The target was a peptidase A2 domain-containing protein from Paenibacillus, possibly just one domain of it: MKLNMIYGLPFVDAVFSHRGKEITVSNVLIDTGSATTLLSAEIALELGLEPELTDTIQTMRGVGGKEFVYEKNLDKLTLDSASILEYTIQIGDMDYGIHINAIIGTDFLTNAKIVVDLSELEIYVKVK

The starting binder was a 112-residue nanobody: EVQLVESGGGLVQAGGSLRLSCVASGIDIEGSIMAWYRQPPGNERDWVATIFSSTTLYADSVKGRFTVSRDNAKNTLYLQMNSLEPEDTATYYCWDFANKIWGQGTLVTVSS

Backbone model:
Amino acid sequence: MKLNMIYGLPFVDAVFSHRGKEITVSNVLIDTGSATTLLSAEIALELGLEPELTDTIQTMRGVGGKEFVYEKNLDKLTLDSASILEYTIQIGDMDYGIHINAIIGTDFLTNAKIVVDLSELEIYVKVK
Amino acid sequence: EVQLVESGGGLVQAGGSLRLSCVASGIDIEGSIMAWYRQPPGNERDWVATIFSSTTLYADSVKGRFTVSRDNAKNTLYLQMNSLEPEDTATYYCWDFANKIWGQGTLVTVSS
Repeated sequence: MKLNMIYGLPFVDAVFSHRGKEITVSNVLIDTGSATTLLSAEIALELGLEPELTDTIQTMRGVGGKEFVYEKNLDKLTLDSASILEYTIQIGDMDYGIHINAIIGTDFLTNAKIVVDLSELEIYVKVK
Repeated sequence: EVQLVESGGGLVQAGGSLRLSCVASGIDIEGSIMAWYRQPPGNERDWVATIFSSTTLYADSVKGRFTVSRDNAKNTLYLQMNSLEPEDTATYYCWDFANKIWGQGTLVTVSS
């Protein structure tokens, strides 16, 4: 899968599936600096992942200060040829000064065995 | 002590408007995930709207009619309700997701 380099950052498409709905999300940042995988709140609502009273809230710290996210169990996340079922994602505001719909963190990249090749500007699933 | 206090409810005719307030004390609501819920008479609490730092989400039943907003200087969450319908009759509650606390509620009655 080719990387789309925007402002020097690697973007891809990924497929988020929940309760029979499936959305191909564009402007997904591959971020080896994130330990977690995040989805924009607007897209999460379209998948039926609205915030609920008992949802776990996490605090994230960034350059702009403290930010809150809620956690959901997504039915499936697909990146390139890899799919992970029943995947816990974080959902919140994607106000980073550039257009980002989701962030794929090292949690997913390691689980799905993704190689990020910045020399060839691509990602792929590692073959043993 | 952390408290949320709702106000601005009342009796209004269908097609009318109301603005609800939720004043927070003991916490700073800036950047917090907060929501409005409503409890129709004899029913469970239903989700109405959620606000993040800048993003807002709405239930389909209120989208385009209700607007949630926040005034950080007043530590207050608002719900602007337009084009009210009798089905909007409920006690409205604000909720803070991180602290898991409710306000006391404010009653909105929409007459036909």

Nothing was measured in a lab: every structure and every effect described here was computed. Residues are numbered sequentially along each chain, not by an antibody scheme.

The site on the target combined a helix (A41, E42, L45), strand residues (I57, E67, F68, V69, Y70, G92, D93) and loops (E50 to L53, D55, D95), mixing hydrophobic patches with acidic side chains. The binder's CDR2 met the helix and D93, while CDR1 rested on F68 and V69. CDR3 and several framework aromatics gathered around the target's P51 to L53 loop. Each round mutated the template, meaning the best design up to that point.

## Round 1: L57E

In a word, the prediction for L57E was "worse". In CDR2, L57 had packed against the target's A41, E42 and L45, whereas glutamate kept only L45. A negative charge was probably a poor match for a largely nonpolar patch with an acid beside it. The template was unchanged.

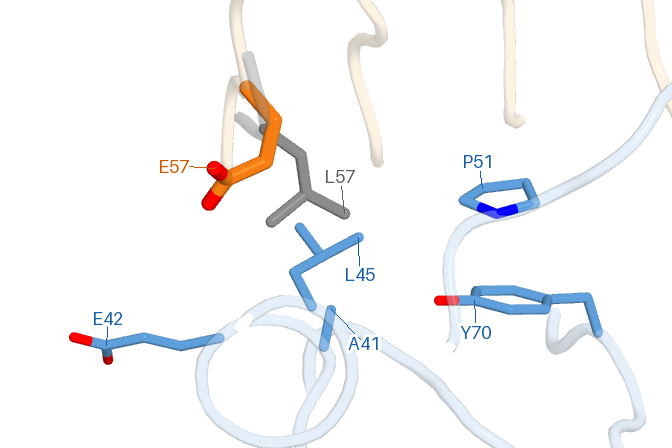
L57E beside the target's A41, E42 and L45, with the old side chain gray, the new one orange and target residues blue. Only one of the repeated predictions is pictured each time, with dashes for its possible hydrogen bonds; the text follows the consensus of the predictions, so the two can differ.

## Round 2: S32Q, S54D and L57F

Predicted binding, given S32Q, S54D and L57F, dropped sharply, and the variant was discarded. S32 in CDR1 had grazed the target's F68, while in CDR2 S54 had hydrogen-bonded to D93 and L57 had lain on the helix. The variant could not be placed reliably on the target. An acid next to D93 and a bulkier group against the helix were plausible liabilities, but neither was tested alone.

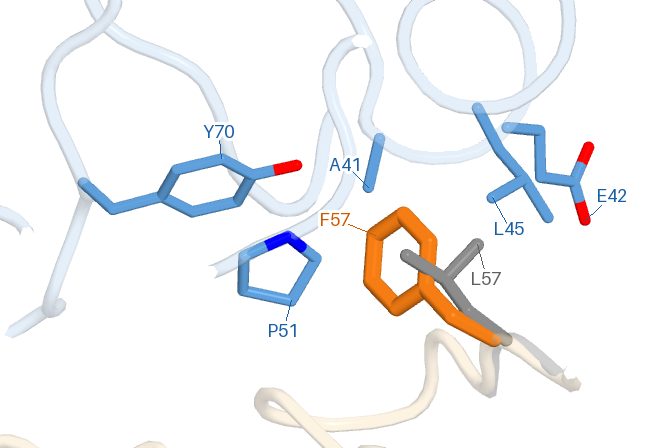
L57F, laid onto the earlier design's pose, near the target's A41, E42 and L45.

## Round 3: G31A

Introducing G31A gave no real shift in predicted binding. This CDR1 position only brushed the target's F68, as either glycine or alanine, so the added methyl group apparently found little to do. G31 stayed.

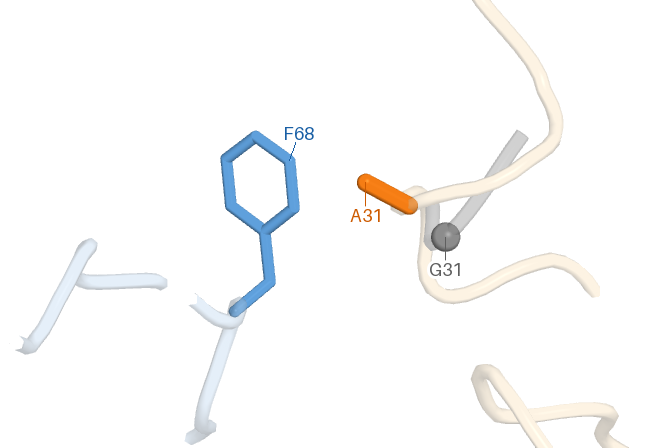
G31A near the target's F68.

## Round 4: T55D

With T55D in the binder, binding was predicted to weaken. T55 in CDR2 had packed on the target's E42 and hydrogen-bonded to D93 through both backbone and side chain. Aspartate kept the backbone bond, but lost the other bond and the E42 contact, and set its charge close to that of D93. Repulsion was the likely cost, and T55 was retained.

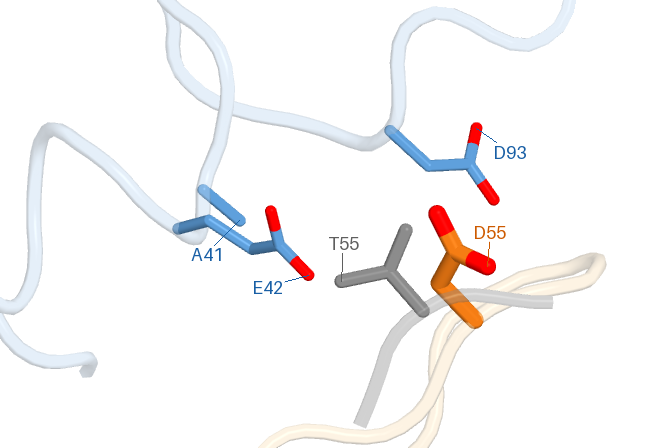
T55D beside the target's E42 and D93.

## Round 5: T55R

T55R basically left predicted binding where it was. Arginine formed salt bridges with the target's E42 and D93 and kept the backbone bond to D93. However, threonine's side-chain hydrogen bond was gone, and the binder's L57 lost touch with E42. The salt bridges may only have repaid those losses and the cost of ordering a long side chain. The template stood.

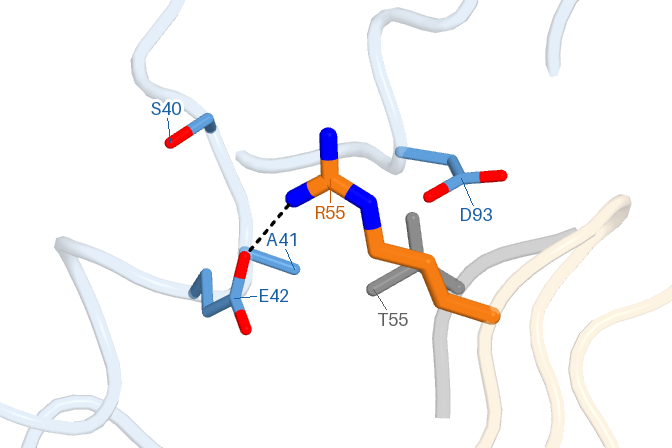
T55R beside the target's E42 and D93.

## Round 6: F52K

The computed verdict on F52K was "much worse". F52 in CDR2 had nestled among the target's A41, Y70, G92 and D93, and with lysine no trustworthy binding arrangement emerged. Despite the nearby acid, this spot seemed to need a hydrophobic group, perhaps because a charge there would be shielded from water. The mutation was dropped.

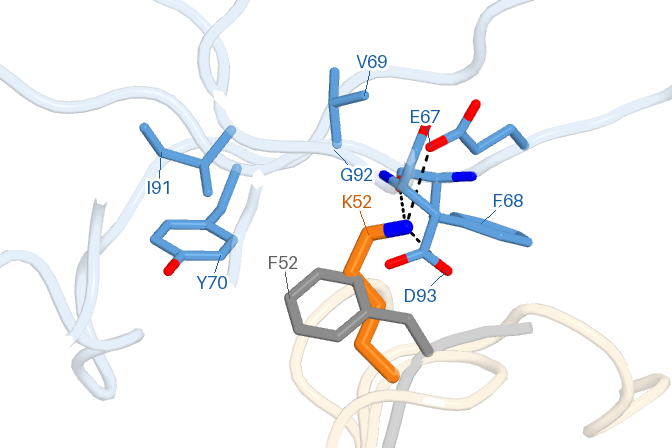
F52K near the target's Y70, G92 and D93.

## Round 7: F52P, T55L and F97R

Given F52P, T55L and F97R together, predicted binding fell steeply. The mutations removed the ring at 52, the hydroxyl at 55 that had bonded to the target's D93, and a CDR3 ring that had packed on the target's P51, E52 and I57. The modelled complex was too uncertain to show new contacts, and the blame could not be divided. None was kept.

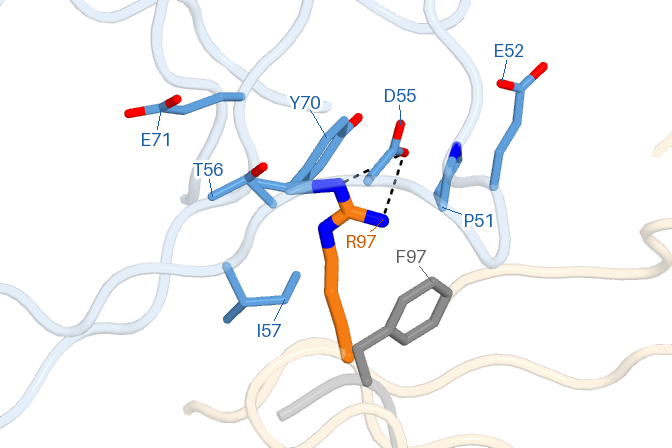
F97R near the target's P51, E52 and I57.

## Round 8: S54G

S54G brought essentially no change in predicted binding. Glycine lost serine's side-chain hydrogen bond to the target's D93 but kept the backbone one. Within CDR2, S53 gained a bond to D93 while T55 lost its backbone bond. The loop seemed able to redistribute its hold on this aspartate. The template kept S54.

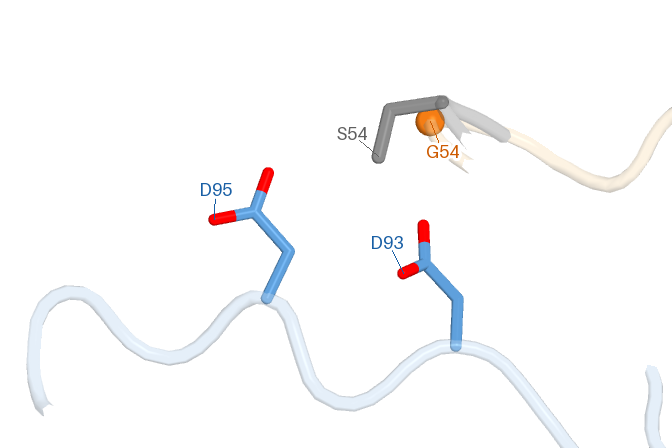
S54G near the target's D93 and D95.

## Round 9: F52Y, S53N and S54A

When F52Y, S53N and S54A were introduced into CDR2, modelled binding weakened. Y52 hydrogen-bonded to the backbone of the target's F68 and still touched Y70 and G92, but no longer A41 or D93. N53 bonded to D93, which S53 had only skimmed, while A54 held no steady contact. The binder's I33 also moved from F68 and V69 to P51 and Y70. The new bonds apparently failed to offset this rearrangement, and the set was rejected.

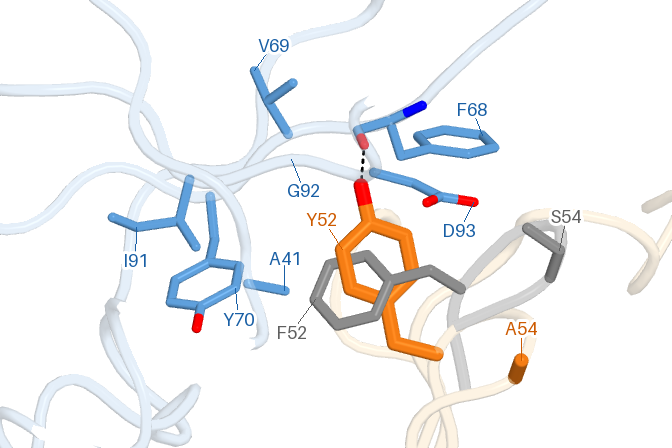
F52Y and S54A near the target's A41, F68, Y70, G92 and D93.

## Round 10: Y58D

Y58D pushed predicted binding neither up nor down. At the end of CDR2, Y58 had scarcely reached the target's L45, and aspartate made no lasting contact. The binder's T55 and L57 lost E42, while S53 gained a backbone bond to D93. The acid was probably tolerated because it lay outside the interface, but it was not adopted.

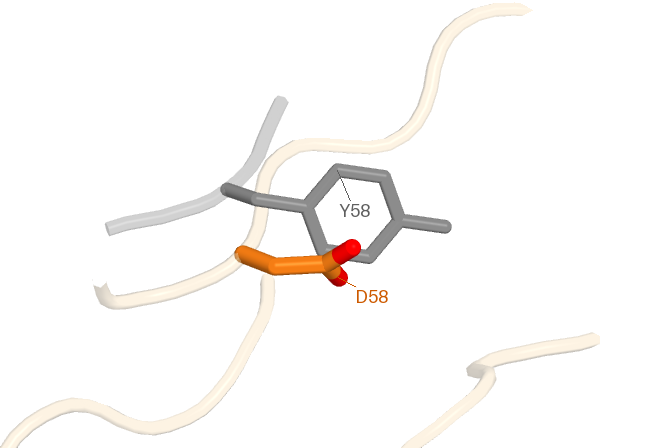
Y58D, with no target residue close enough to be drawn.

## Round 11: F97L

Summed up in a word, F97L was predicted to be "worse". In CDR3, leucine still packed on the target's P51 and I57 but no longer reached E52. A broad, flat ring probably covered this surface better than a smaller branched chain. F97 remained.

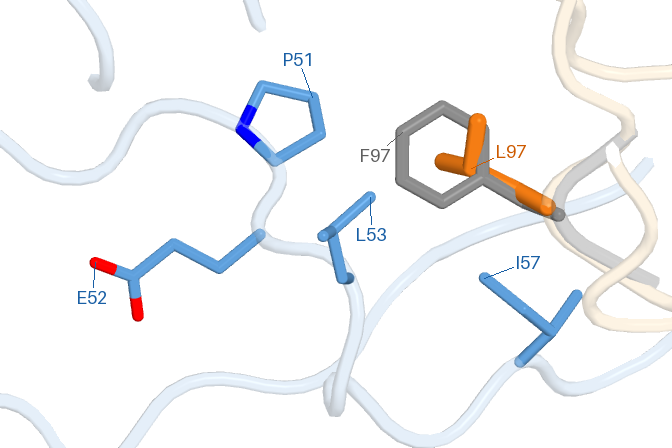
F97L beside the target's P51, E52 and I57.

## Round 12: F52L

Predicted binding, given F52L, rose. Leucine kept phenylalanine's packing on the target's A41, Y70 and G92 but gave up D93, which gained a backbone hydrogen bond from the binder's S53. The smaller hydrophobic side chain may have filled the spot while letting CDR2 settle around D93. This variant became the template.

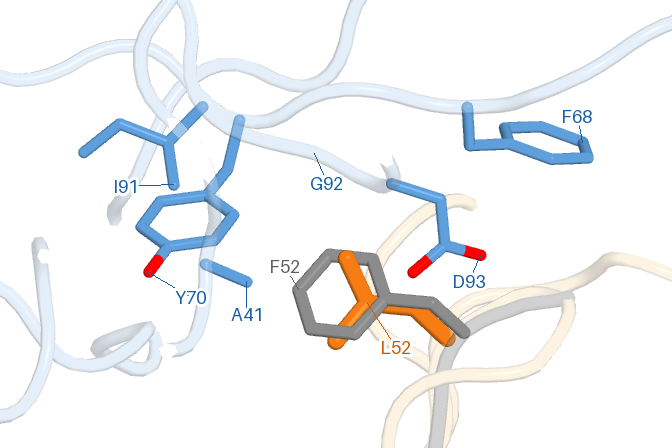
F52L among the target's A41, Y70, G92 and D93.

## Round 13: F97Y

Introducing F97Y produced an improvement in predicted binding. Tyrosine packed on the same target residues as phenylalanine had (P51, E52 and I57), and the binder's S54 lost its side-chain bond to D93. These contacts did not explain the gain, although it fitted a preference for an aromatic ring here. Y97 joined L52 in the template.

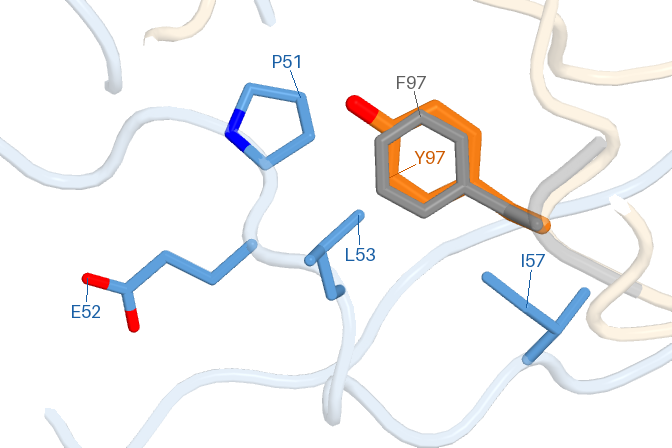
F97Y beside the target's P51, E52 and I57.

## Round 14: G31R, L57W and W95I

With G31R, L57W and W95I in the binder, binding was expected to weaken greatly. R31 made a salt bridge to the target's E67, and W57 traded E42 for E50 while staying on A41, L45 and P51. In CDR3, I95 hardly reached the target's L53, which tryptophan had packed against. The framework's Y37 and W47 also lost L53 and L45, respectively. Losing this hydrophobic packing probably outweighed the salt bridge, though no single mutation could be blamed. The template was left as it was.

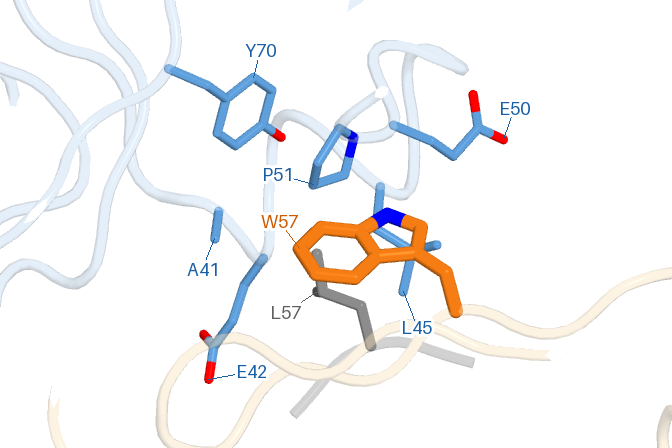
L57W near the target's A41, E42, L45, E50 and P51.

## Round 15: G31S, S54T and A98V

Together, G31S, S54T and A98V pushed predicted binding upward. S31, like glycine, only grazed the target's F68. T54 kept the backbone bond to D93, restored a side-chain bond to it and added packing on D95. In CDR3, V98 rested on F68 but lacked the I57 contact that alanine had by then made. T54 showed the clearest new contacts, but its contribution was not isolated. All three were carried forward.

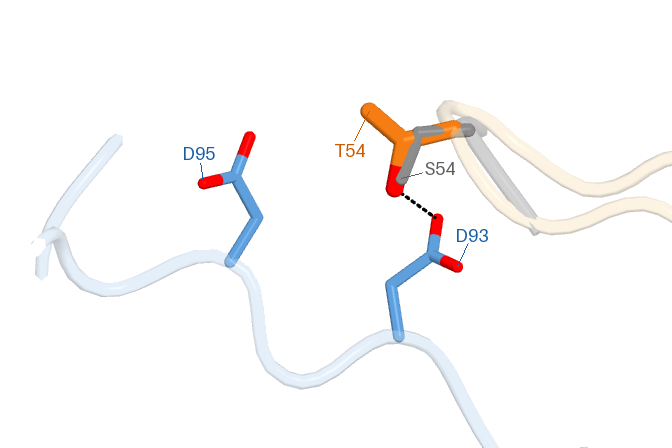
S54T beside the target's D93 and D95.

## Round 16: T54Y

The one-word prediction for T54Y was "neutral". Tyrosine kept the backbone bond to the target's D93 and packed on D93 and D95, but lost threonine's side-chain bond. Extra packing may have made up for it. T54 stayed.

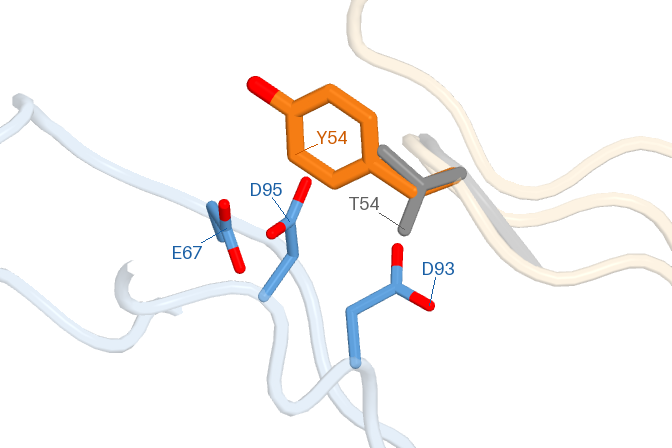
T54Y near the target's E67, D93 and D95.

## The resulting design

The best design came from round 15 and carried G31S, F52L, S54T, F97Y and A98V. It was predicted to bind far better than the starting nanobody, with a confidently modelled interface.

Its sequence was: EVQLVESGGGLVQAGGSLRLSCVASGIDIESSIMAWYRQPPGNERDWVATILSTTTLYADSVKGRFTVSRDNAKNTLYLQMNSLEPEDTATYYCWDYVNKIWGQGTLVTVSS

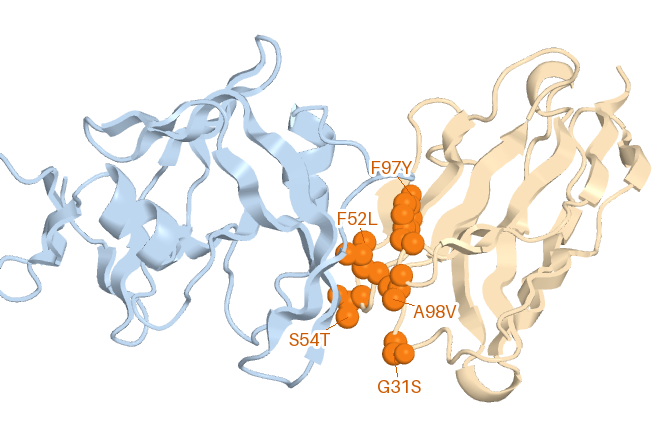
The whole final complex, with the target pale blue, the binder pale orange and side chains that differ from the start as orange spheres.

## What this target wanted

The predictions favored hydrophobic side chains of the right size. At binder position 52, against the target's A41 and G92, leucine beat phenylalanine, and lysine was highly unfavorable. Position 97, on P51 and I57, preferred an aromatic ring, with tyrosine the best tried. Leucine at 57 suited the helix, and no variant that replaced it did as well.

Around the target's D93, the predictions favored hydrogen bonds from the backbone and small hydroxyl side chains of binder residues 53 to 55. Position 54 accepted both glycine and tyrosine, which kept its backbone bond. Acids at 55 or 57 were best avoided, yet a positive charge at 55 gained nothing. Positions 31 and 58 lay at the margins and mattered little when mutated alone.

The remaining contacts were never tested singly. The binder's Y37, W95 and W102 packed on the target's L53, W47 and T50 on P51, and I33 and V98 on F68, while K100 bonded to the backbone of L53 and D55. The best-predicted design kept this largely nonpolar surface in place.